User: The target is the ribonuclease VapC from Actinomycetes, possibly just one domain of it, and the binder is an antibody Fv.

Target: MSRWYLDTSAALKLLVEEAESTALAQAIDDESPRLAASWLLETELRRASNRDPELTQHKVSEFLDGISLYEVPASLFREAGLLPGPNLRSLDALHLATAVRLGVDALVAYDLRLQSAARAVGVHVIAPA

Starting antibody: VH: QVQLQESGPGLVKPSETLSLTCTVSGFLKRLRRYHWVRQAPGKGLEWLGVISANGKTSYNTPFTSRLTISVDTSKNQFSLKLSSVTAADTAVYYCARGEFGAIDHWGQGTLVTVSS VL: EIVLTQSPDFQSVTPKEKVTITCRASQSVRNSLHWYQQKPDQSPKLLIKHATKLQSGIPSRFSGSGSGTDFTLTINSLEAEDAATYYCQQSVPYPVTFGQGTKLEIK

Computed backbone of the complex, before any changes:
Amino acid sequence: MSRWYLDTSAALKLLVEEAESTALAQAIDDESPRLAASWLLETELRRASNRDPELTQHKVSEFLDGISLYEVPASLFREAGLLPGPNLRSLDALHLATAVRLGVDALVAYDLRLQSAARAVGVHVIAPA
Amino acid sequence: QVQLQESGPGLVKPSETLSLTCTVSGFLKRLRRYHWVRQAPGKGLEWLGVISANGKTSYNTPFTSRLTISVDTSKNQFSLKLSSVTAADTAVYYCARGEFGAIDHWGQGTLVTVSS
Amino acid sequence: EIVLTQSPDFQSVTPKEKVTITCRASQSVRNSLHWYQQKPDQSPKLLIKHATKLQSGIPSRFSGSGSGTDFTLTINSLEAEDAATYYCQQSVPYPVTFGQGTKLEIK
């Protein structure tokens, strides 16, 4: 069974209707992958819920129940700091480093900088649209 | 398209346990929720509860003491057991699948009659 | 528990007319309100999700509006096959509840 890592932008498309939401949901249904992320995702989604009244804590909790969340140990921070991509933001670097450590079959990402960095380290990127 | 099919006895004696199984075409999906809903003859829809593919449940308040919903991911099935039934539990029972509270796929329903 | 009250309970309508059905929640459900059609001896069918989003495969004559406590299902040009019972349903908070239903008949 394949494992797909979700960054926060991909997770938000599954929680809030956006242009790519239908295509992403269909791709997940068709492949039935195990969905993975770091515990960073929980914090990011719950903070997003505080800023968007359409995104409730109940929806976030329901979504996260379907996700395998992984810790980000101290060693992963060093690895994230060493990733390529001069414009890759620190939080996205932690997501990518987690995806690499897990050996995921794909990273679901829509941010072009994260996509480019992922390809540079040999991670397969998908962005259904 | 996903298909859901209810199966189980159509007749149950009072005080016994009503047991139904829903078979889902394909895999049980991690981002979907699997519901049981019933409809007494001539009445409206009544939500019984929900289960995730990971086995996490939530039950409607009147049923918390007598309802168990379970999942068998190896068989792509989820099940309902309702103990201590009475005539008030006579209804068409639907299994269904939803996402974020919207229930977009329904089984055909099965009538369960509680009678001596 | 959230009580959903639909209006009207029953309506007899002429084809091609605009039909509105309302659903009022006893407390705010934000946009967690969904609409279903049920024909005799059939399972419910989802029409509108999250108050306003048309479900795939549903004719565009159906639309939903509202948020919070007051919601409306609209059929802009009624067709004969729209004769059915319509239910609203809320999903947050648990437990999930349904409205009592609105039966539409065609004159």

What is the site like?

Reply: It is mostly helices and loops, mixing hydrophobic target residues such as L15, L35 and F63 with acidic ones such as D29, E62 and D65. All structures and binding changes here are computed predictions, not laboratory measurements. Numbering runs sequentially along each chain and follows no antibody scheme.

User: What do heavy-chain N54S and light-chain V92I and Y94F do to affinity?

Reply: They lower predicted affinity sharply. In the starting design, heavy-chain N54 hydrogen-bonds to the target's D65 backbone, light-chain V92 rests against target H58, and light-chain Y94 grazes target E62. The variant cannot be placed reliably, so its contacts offer no explanation. The start remains the baseline, the design to beat.

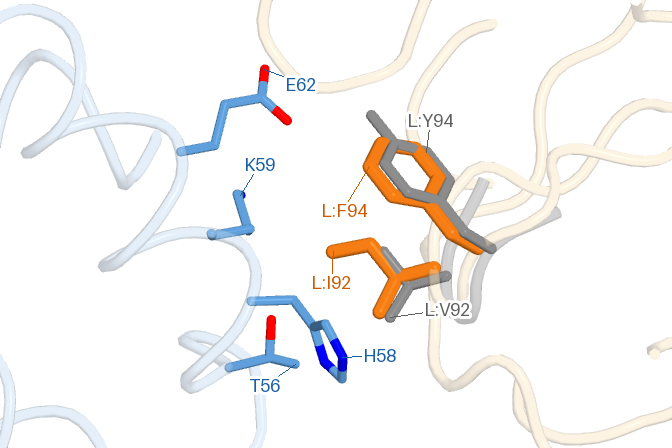
Light-chain V92I and Y94F overlaid on the baseline pose, with old side chains gray, new ones orange, and target T56, H58, K59 and E62 blue. These views use one predicted model apiece and draw its polar contacts as dashes; the text counts only contacts that most of the models share.

User: Are heavy-chain E99M and light-chain N31L likely to strengthen binding?

Reply: Yes, binding is predicted to improve, and both enter the baseline. Heavy-chain E99 sits near target E62, while methionine lightly touches both E62 and L14. Light-chain N31 only brushes target E54, while leucine packs against P53 and E54. Removing a like charge and adding nonpolar contact may both help.

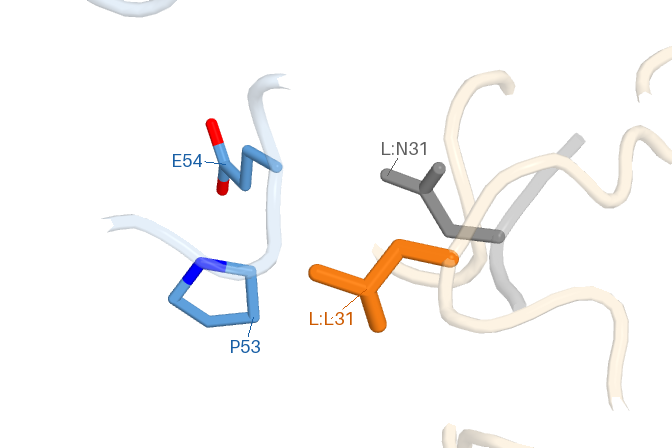
Light-chain N31L beside target P53 and E54.

User: Is the variant with heavy-chain L31F and R97H predicted to be the better binder?

Reply: No, predicted far worse. Heavy-chain L31 nestles among target I28, L35, F63 and G66, and heavy-chain R97 just reaches target D29. Phenylalanine may be too bulky, or the arginine's charge may be missed, but the variant has no dependable pose to check.

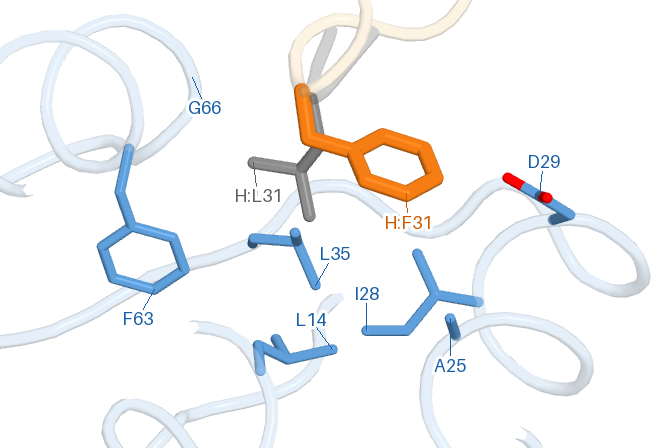
Heavy-chain L31F overlaid on the baseline pose, among target I28, L35, F63 and G66.

User: What is the expected outcome of heavy-chain A102Y and light-chain V96Y?

Reply: Probably improved binding, so both are kept. Neither small residue makes a lasting target contact, whereas light-chain Y96 hydrogen-bonds to target H58 and heavy-chain Y102 grazes target E17. The longer side chains plausibly span gaps. Elsewhere, light-chain R30 gains hydrogen bonds to the target's S49 and D52 backbone, while heavy-chain F100 lets go of target E62.

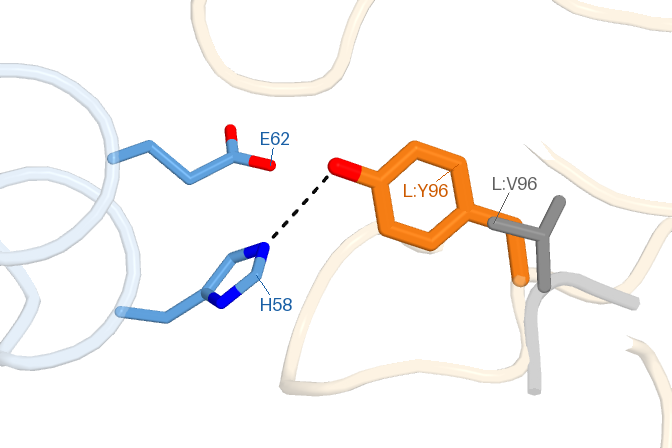
Light-chain V96Y beside target H58 and E62.

User: What do heavy-chain K29H and light-chain K53D and S91T do to affinity?

Reply: They greatly lower modelled affinity. In the baseline, heavy-chain K29 hydrogen-bonds to target D29 and S32, light-chain K53 forms a salt bridge with target E54, and light-chain S91 skims target H58. No trustworthy pose emerges for the variant. Repulsion between the new aspartate and target E17 and E54 is one possible cause.

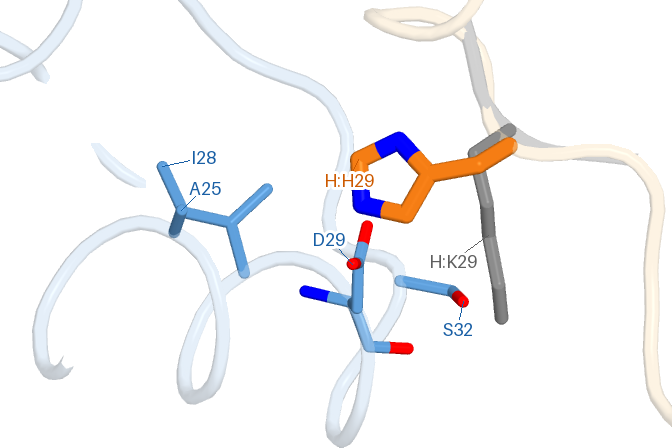
Heavy-chain K29H overlaid on the baseline pose, near target A25, I28, D29 and S32.

User: Are light-chain K53H, S91Y and P93Q likely to strengthen binding?

Reply: No, the prediction is neutral, and the baseline stays. Light-chain Y91 hydrogen-bonds to target H58 and E62, where serine hardly reaches. However, light-chain H53 trades the salt bridge to target E54 for a hydrogen bond, light-chain Q93 loses proline's packing on target H58, and heavy-chain R33 loses its salt bridge to target E62. Gains and losses seem to cancel.

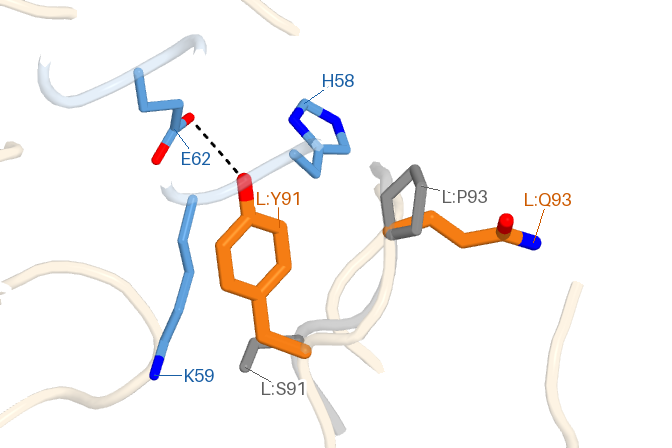
Light-chain S91Y and P93Q beside target H58, K59 and E62.

User: Is the variant with heavy-chain R32N and light-chain R30M and Y96N predicted to bind better?

Reply: No, predicted much worse. Heavy-chain N32 cannot keep arginine's salt bridge to target D29. Light-chain M30 still lies against target P53 but gives up the backbone hydrogen bonds, and light-chain N96 loses the bond to target H58. Any of these polar losses could contribute.

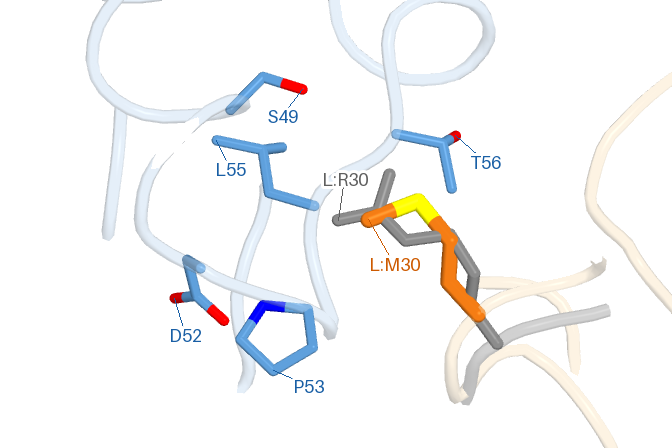
Light-chain R30M beside target S49, D52 and P53.

User: What is the expected outcome of heavy-chain F100N and light-chain Y94H?

Reply: Probably unchanged binding, so neither is kept. Heavy-chain F100 contacts target L14, L15, K59 and F63; asparagine retains K59 and hydrogen-bonds to the L14 backbone, perhaps offsetting the lost packing. Light-chain H94 stays against target H58 but drops tyrosine's hydrogen bond to target E62, suggesting that bond is dispensable.

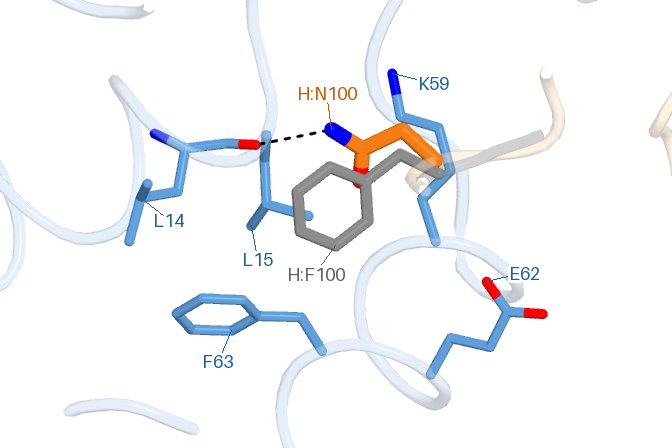
Heavy-chain F100N among target L14, L15, K59, E62 and F63.

User: What do heavy-chain R30F and light-chain L31S and Y94I do to affinity?

Reply: They raise predicted affinity, and all three join the baseline. Heavy-chain R30 only brushes target G66, whereas phenylalanine covers L35 and G66, a nonpolar patch suited to a ring. Light-chain S31 gives up target P53 and E54, and light-chain I94 gives up target H58 and E62.

The pose also shifts: heavy-chain L31 moves from target L35 and F63 to L14 and A25, and heavy-chain M99 settles against target L14. Better heavy-chain packing may outweigh the light-chain losses, though no substitution can be credited alone.

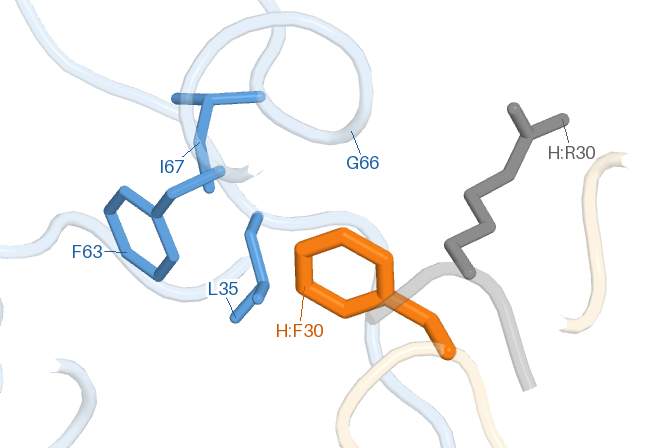
Heavy-chain R30F beside target L35, F63, G66 and I67.

User: Are heavy-chain F100H and Y102H likely to strengthen binding?

Reply: No, they are predicted to weaken it greatly. Heavy-chain F100 now lies along target L14 through E17 and S21; histidine keeps most of that and adds hydrogen bonds. Heavy-chain Y102 now hydrogen-bonds to target E17, which H102 scarcely reaches. That lost bond, or the cost of burying a more polar ring, may be responsible.

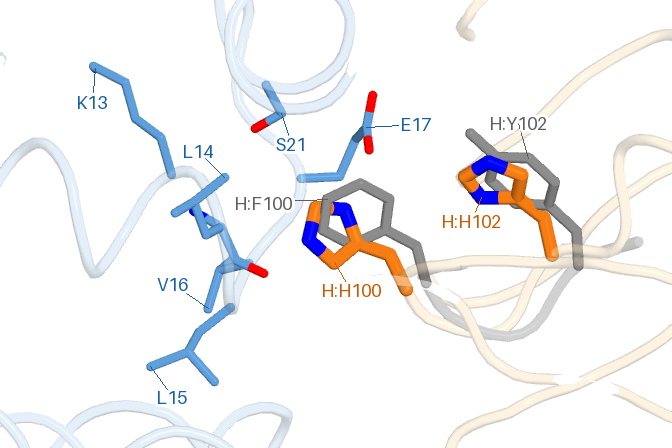
Heavy-chain F100H and Y102H beside target K13 through E17 and S21.

User: Is the variant with heavy-chain K29S and M99R predicted to be the better binder?

Reply: No, predicted far worse. Heavy-chain S29 still hydrogen-bonds to target D29 but lacks lysine's packing. Heavy-chain R99 exchanges methionine's contact with target L14 and A25 for a bond to the L14 backbone, and the pose shifts. A charged group may fit this hydrophobic spot poorly.

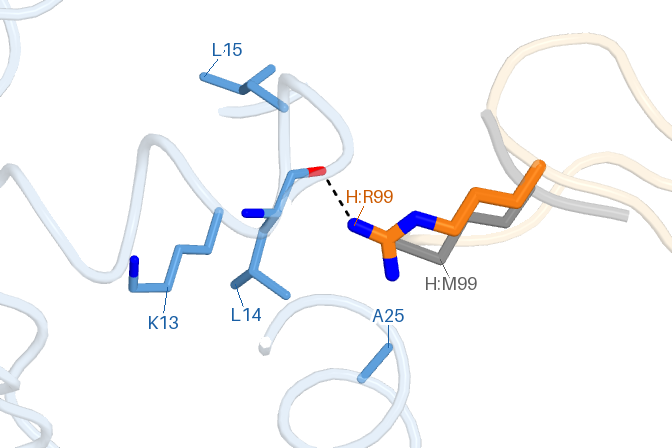
Heavy-chain M99R beside target K13, L14, L15 and A25.

User: What is the expected outcome of heavy-chain R97D and light-chain S32K?

Reply: Binding is expected to fall steeply. Light-chain K32 turns a glancing contact with target E54 into a salt bridge. But heavy-chain D97 loses arginine's faint contact with target D29, heavy-chain R32 loses its salt bridge there, and heavy-chain M99 leaves target L14. The new acid may be disturbing its neighbors.

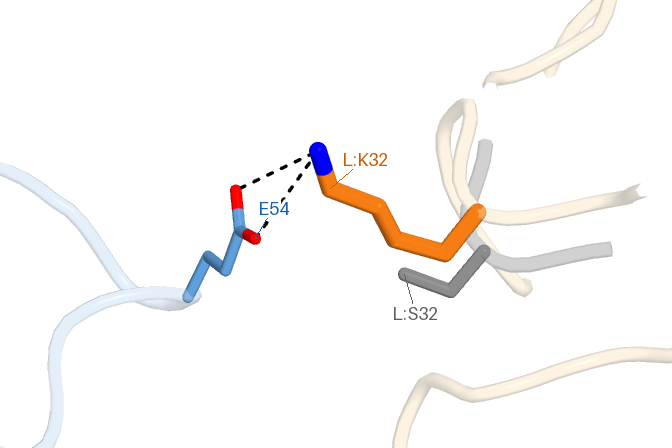
Light-chain S32K beside target E54.

User: What do heavy-chain F30E and M99R and light-chain I94Y do to affinity?

Reply: Computed affinity drops a long way. Heavy-chain F30 covers target L35 and G66, heavy-chain M99 covers target L14 and A25, and light-chain I94 has no stable contact. The variant's placement is uncertain, but putting charges on both nonpolar patches is a plausible cause, since earlier baselines tolerate light-chain Y94.

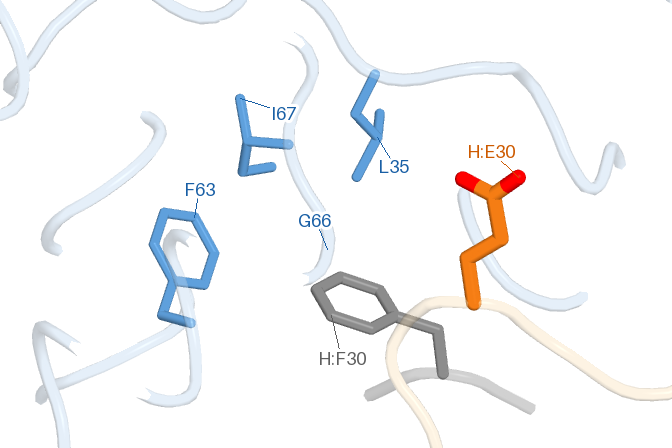
Heavy-chain F30E overlaid on the baseline pose, near target L35, F63, G66 and I67.

User: Are heavy-chain L31Q and R32S likely to strengthen binding?

Reply: No, predicted binding is much weaker. Heavy-chain Q31 keeps leucine's contacts with target L14 and A25 but loses I28, and heavy-chain S32 forfeits the salt bridge to target D29. The pose shifts, and heavy-chain K29 loses its bond to that residue's backbone. This stretch of CDR-H1 appears to anchor the antibody.

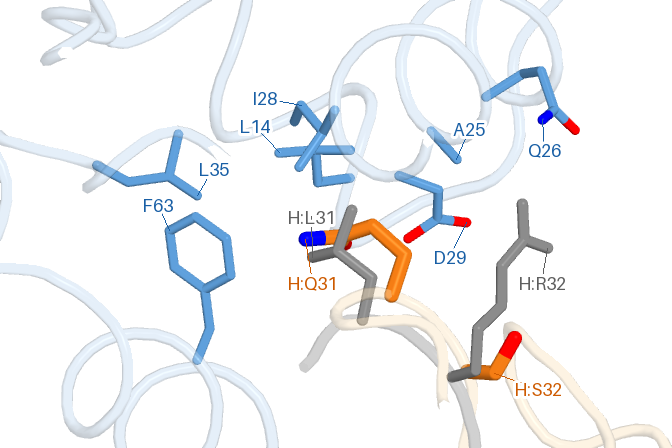
Heavy-chain L31Q and R32S beside target L14, A25, I28 and D29.

User: Is the variant with heavy-chain R97K and F100Y predicted to bind better?

Reply: No, predicted far worse. Heavy-chain K97 loses arginine's slight contact with target D29. Heavy-chain Y100 keeps phenylalanine's packing on target L14 through E17, loses S21 and hydrogen-bonds to the K13 backbone. These modest changes do not explain so large a drop.

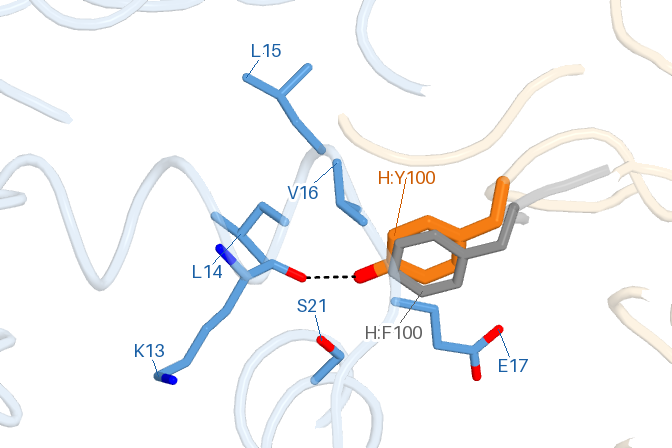
Heavy-chain F100Y beside target K13 through E17 and S21.

User: What is the expected outcome of heavy-chain K29S and R32D?

Reply: Greatly diminished binding is expected. Both original residues hold target D29, whereas the variant adopts a different pose, with serine hydrogen-bonding to target K59 and aspartate forming a salt bridge to it. The charge reversal plausibly drives the loop away from target D29.

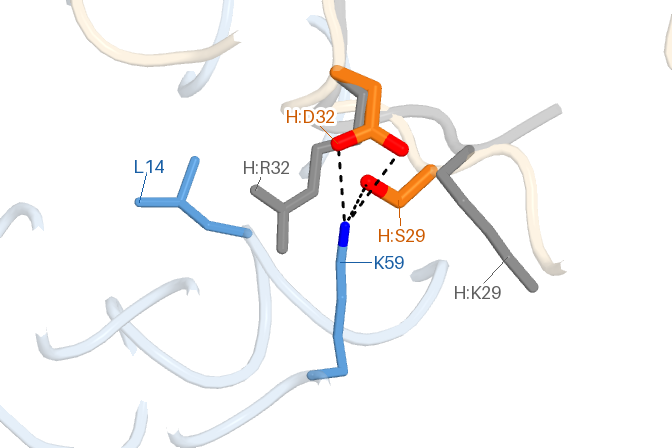
Heavy-chain K29S and R32D near target L14 and K59, with the baseline antibody overlaid on the new pose.

User: What do heavy-chain L31M and R32I do to affinity?

Reply: They lower predicted affinity severely. Heavy-chain M31 keeps target L14 but exchanges A25 and I28 for F63. Heavy-chain I32 cannot form arginine's salt bridge to target D29, and heavy-chain K29 again loses its hydrogen bond there. Hydrophobic bulk seems no replacement for this particular fit and charge pairing.

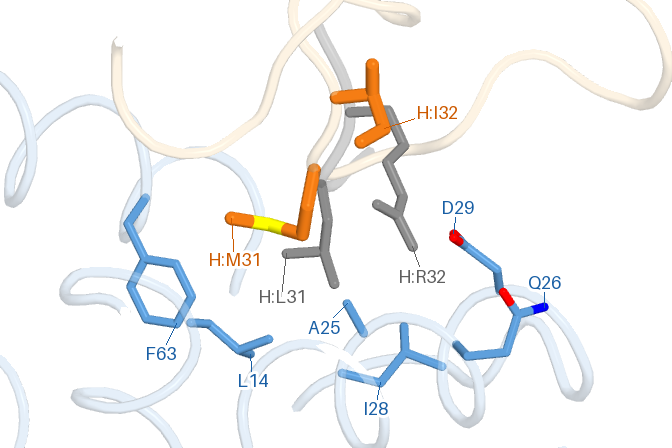
Heavy-chain L31M and R32I beside target L14, A25, I28, D29 and F63.

User: Which design is best overall?

Reply: The one carrying heavy-chain R30F, E99M and A102Y with light-chain N31S (by way of leucine), Y94I and V96Y. It is predicted to bind far better than the start, with a confidently modelled interface.

Its sequence: VH: QVQLQESGPGLVKPSETLSLTCTVSGFLKFLRRYHWVRQAPGKGLEWLGVISANGKTSYNTPFTSRLTISVDTSKNQFSLKLSSVTAADTAVYYCARGMFGYIDHWGQGTLVTVSS VL: EIVLTQSPDFQSVTPKEKVTITCRASQSVRSSLHWYQQKPDQSPKLLIKHATKLQSGIPSRFSGSGSGTDFTLTINSLEAEDAATYYCQQSVPIPYTFGQGTKLEIK

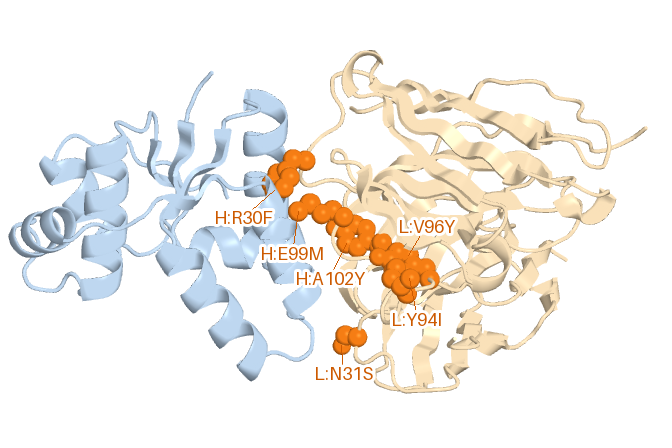
The whole final complex, with the target pale blue, the antibody pale orange, and side chains that differ from the start as orange spheres.

User: What does this target want from a binder?

Reply: The predictions favor a hydrophobic center bordered by partners for the target's acids. The heavy chain supplies the center: an aromatic F30 on target L35 and G66, aliphatic L31 and M99 on target L14 and A25, and F100 along target L14 through E17.

Around it, heavy-chain K29 and R32 hold target D29, while heavy-chain R33 and K56 pair with target E62 and D65, respectively. Target E17 takes a salt bridge from light-chain K49 and hydrogen bonds from light-chain H50 and heavy-chain Y102. Light-chain positions 31 and 94 need no direct contact in this pose.

The predictions disfavor charges on the nonpolar patches, and every variant replacing heavy-chain K29, L31, R32 or R97 fares far worse. Replacing heavy-chain F100 is tolerated only in the earlier pose, with asparagine. Because substitutions come in groups, these preferences are inferences, but they favor preserving the packing and the hold on target D29 over adding polar contacts elsewhere.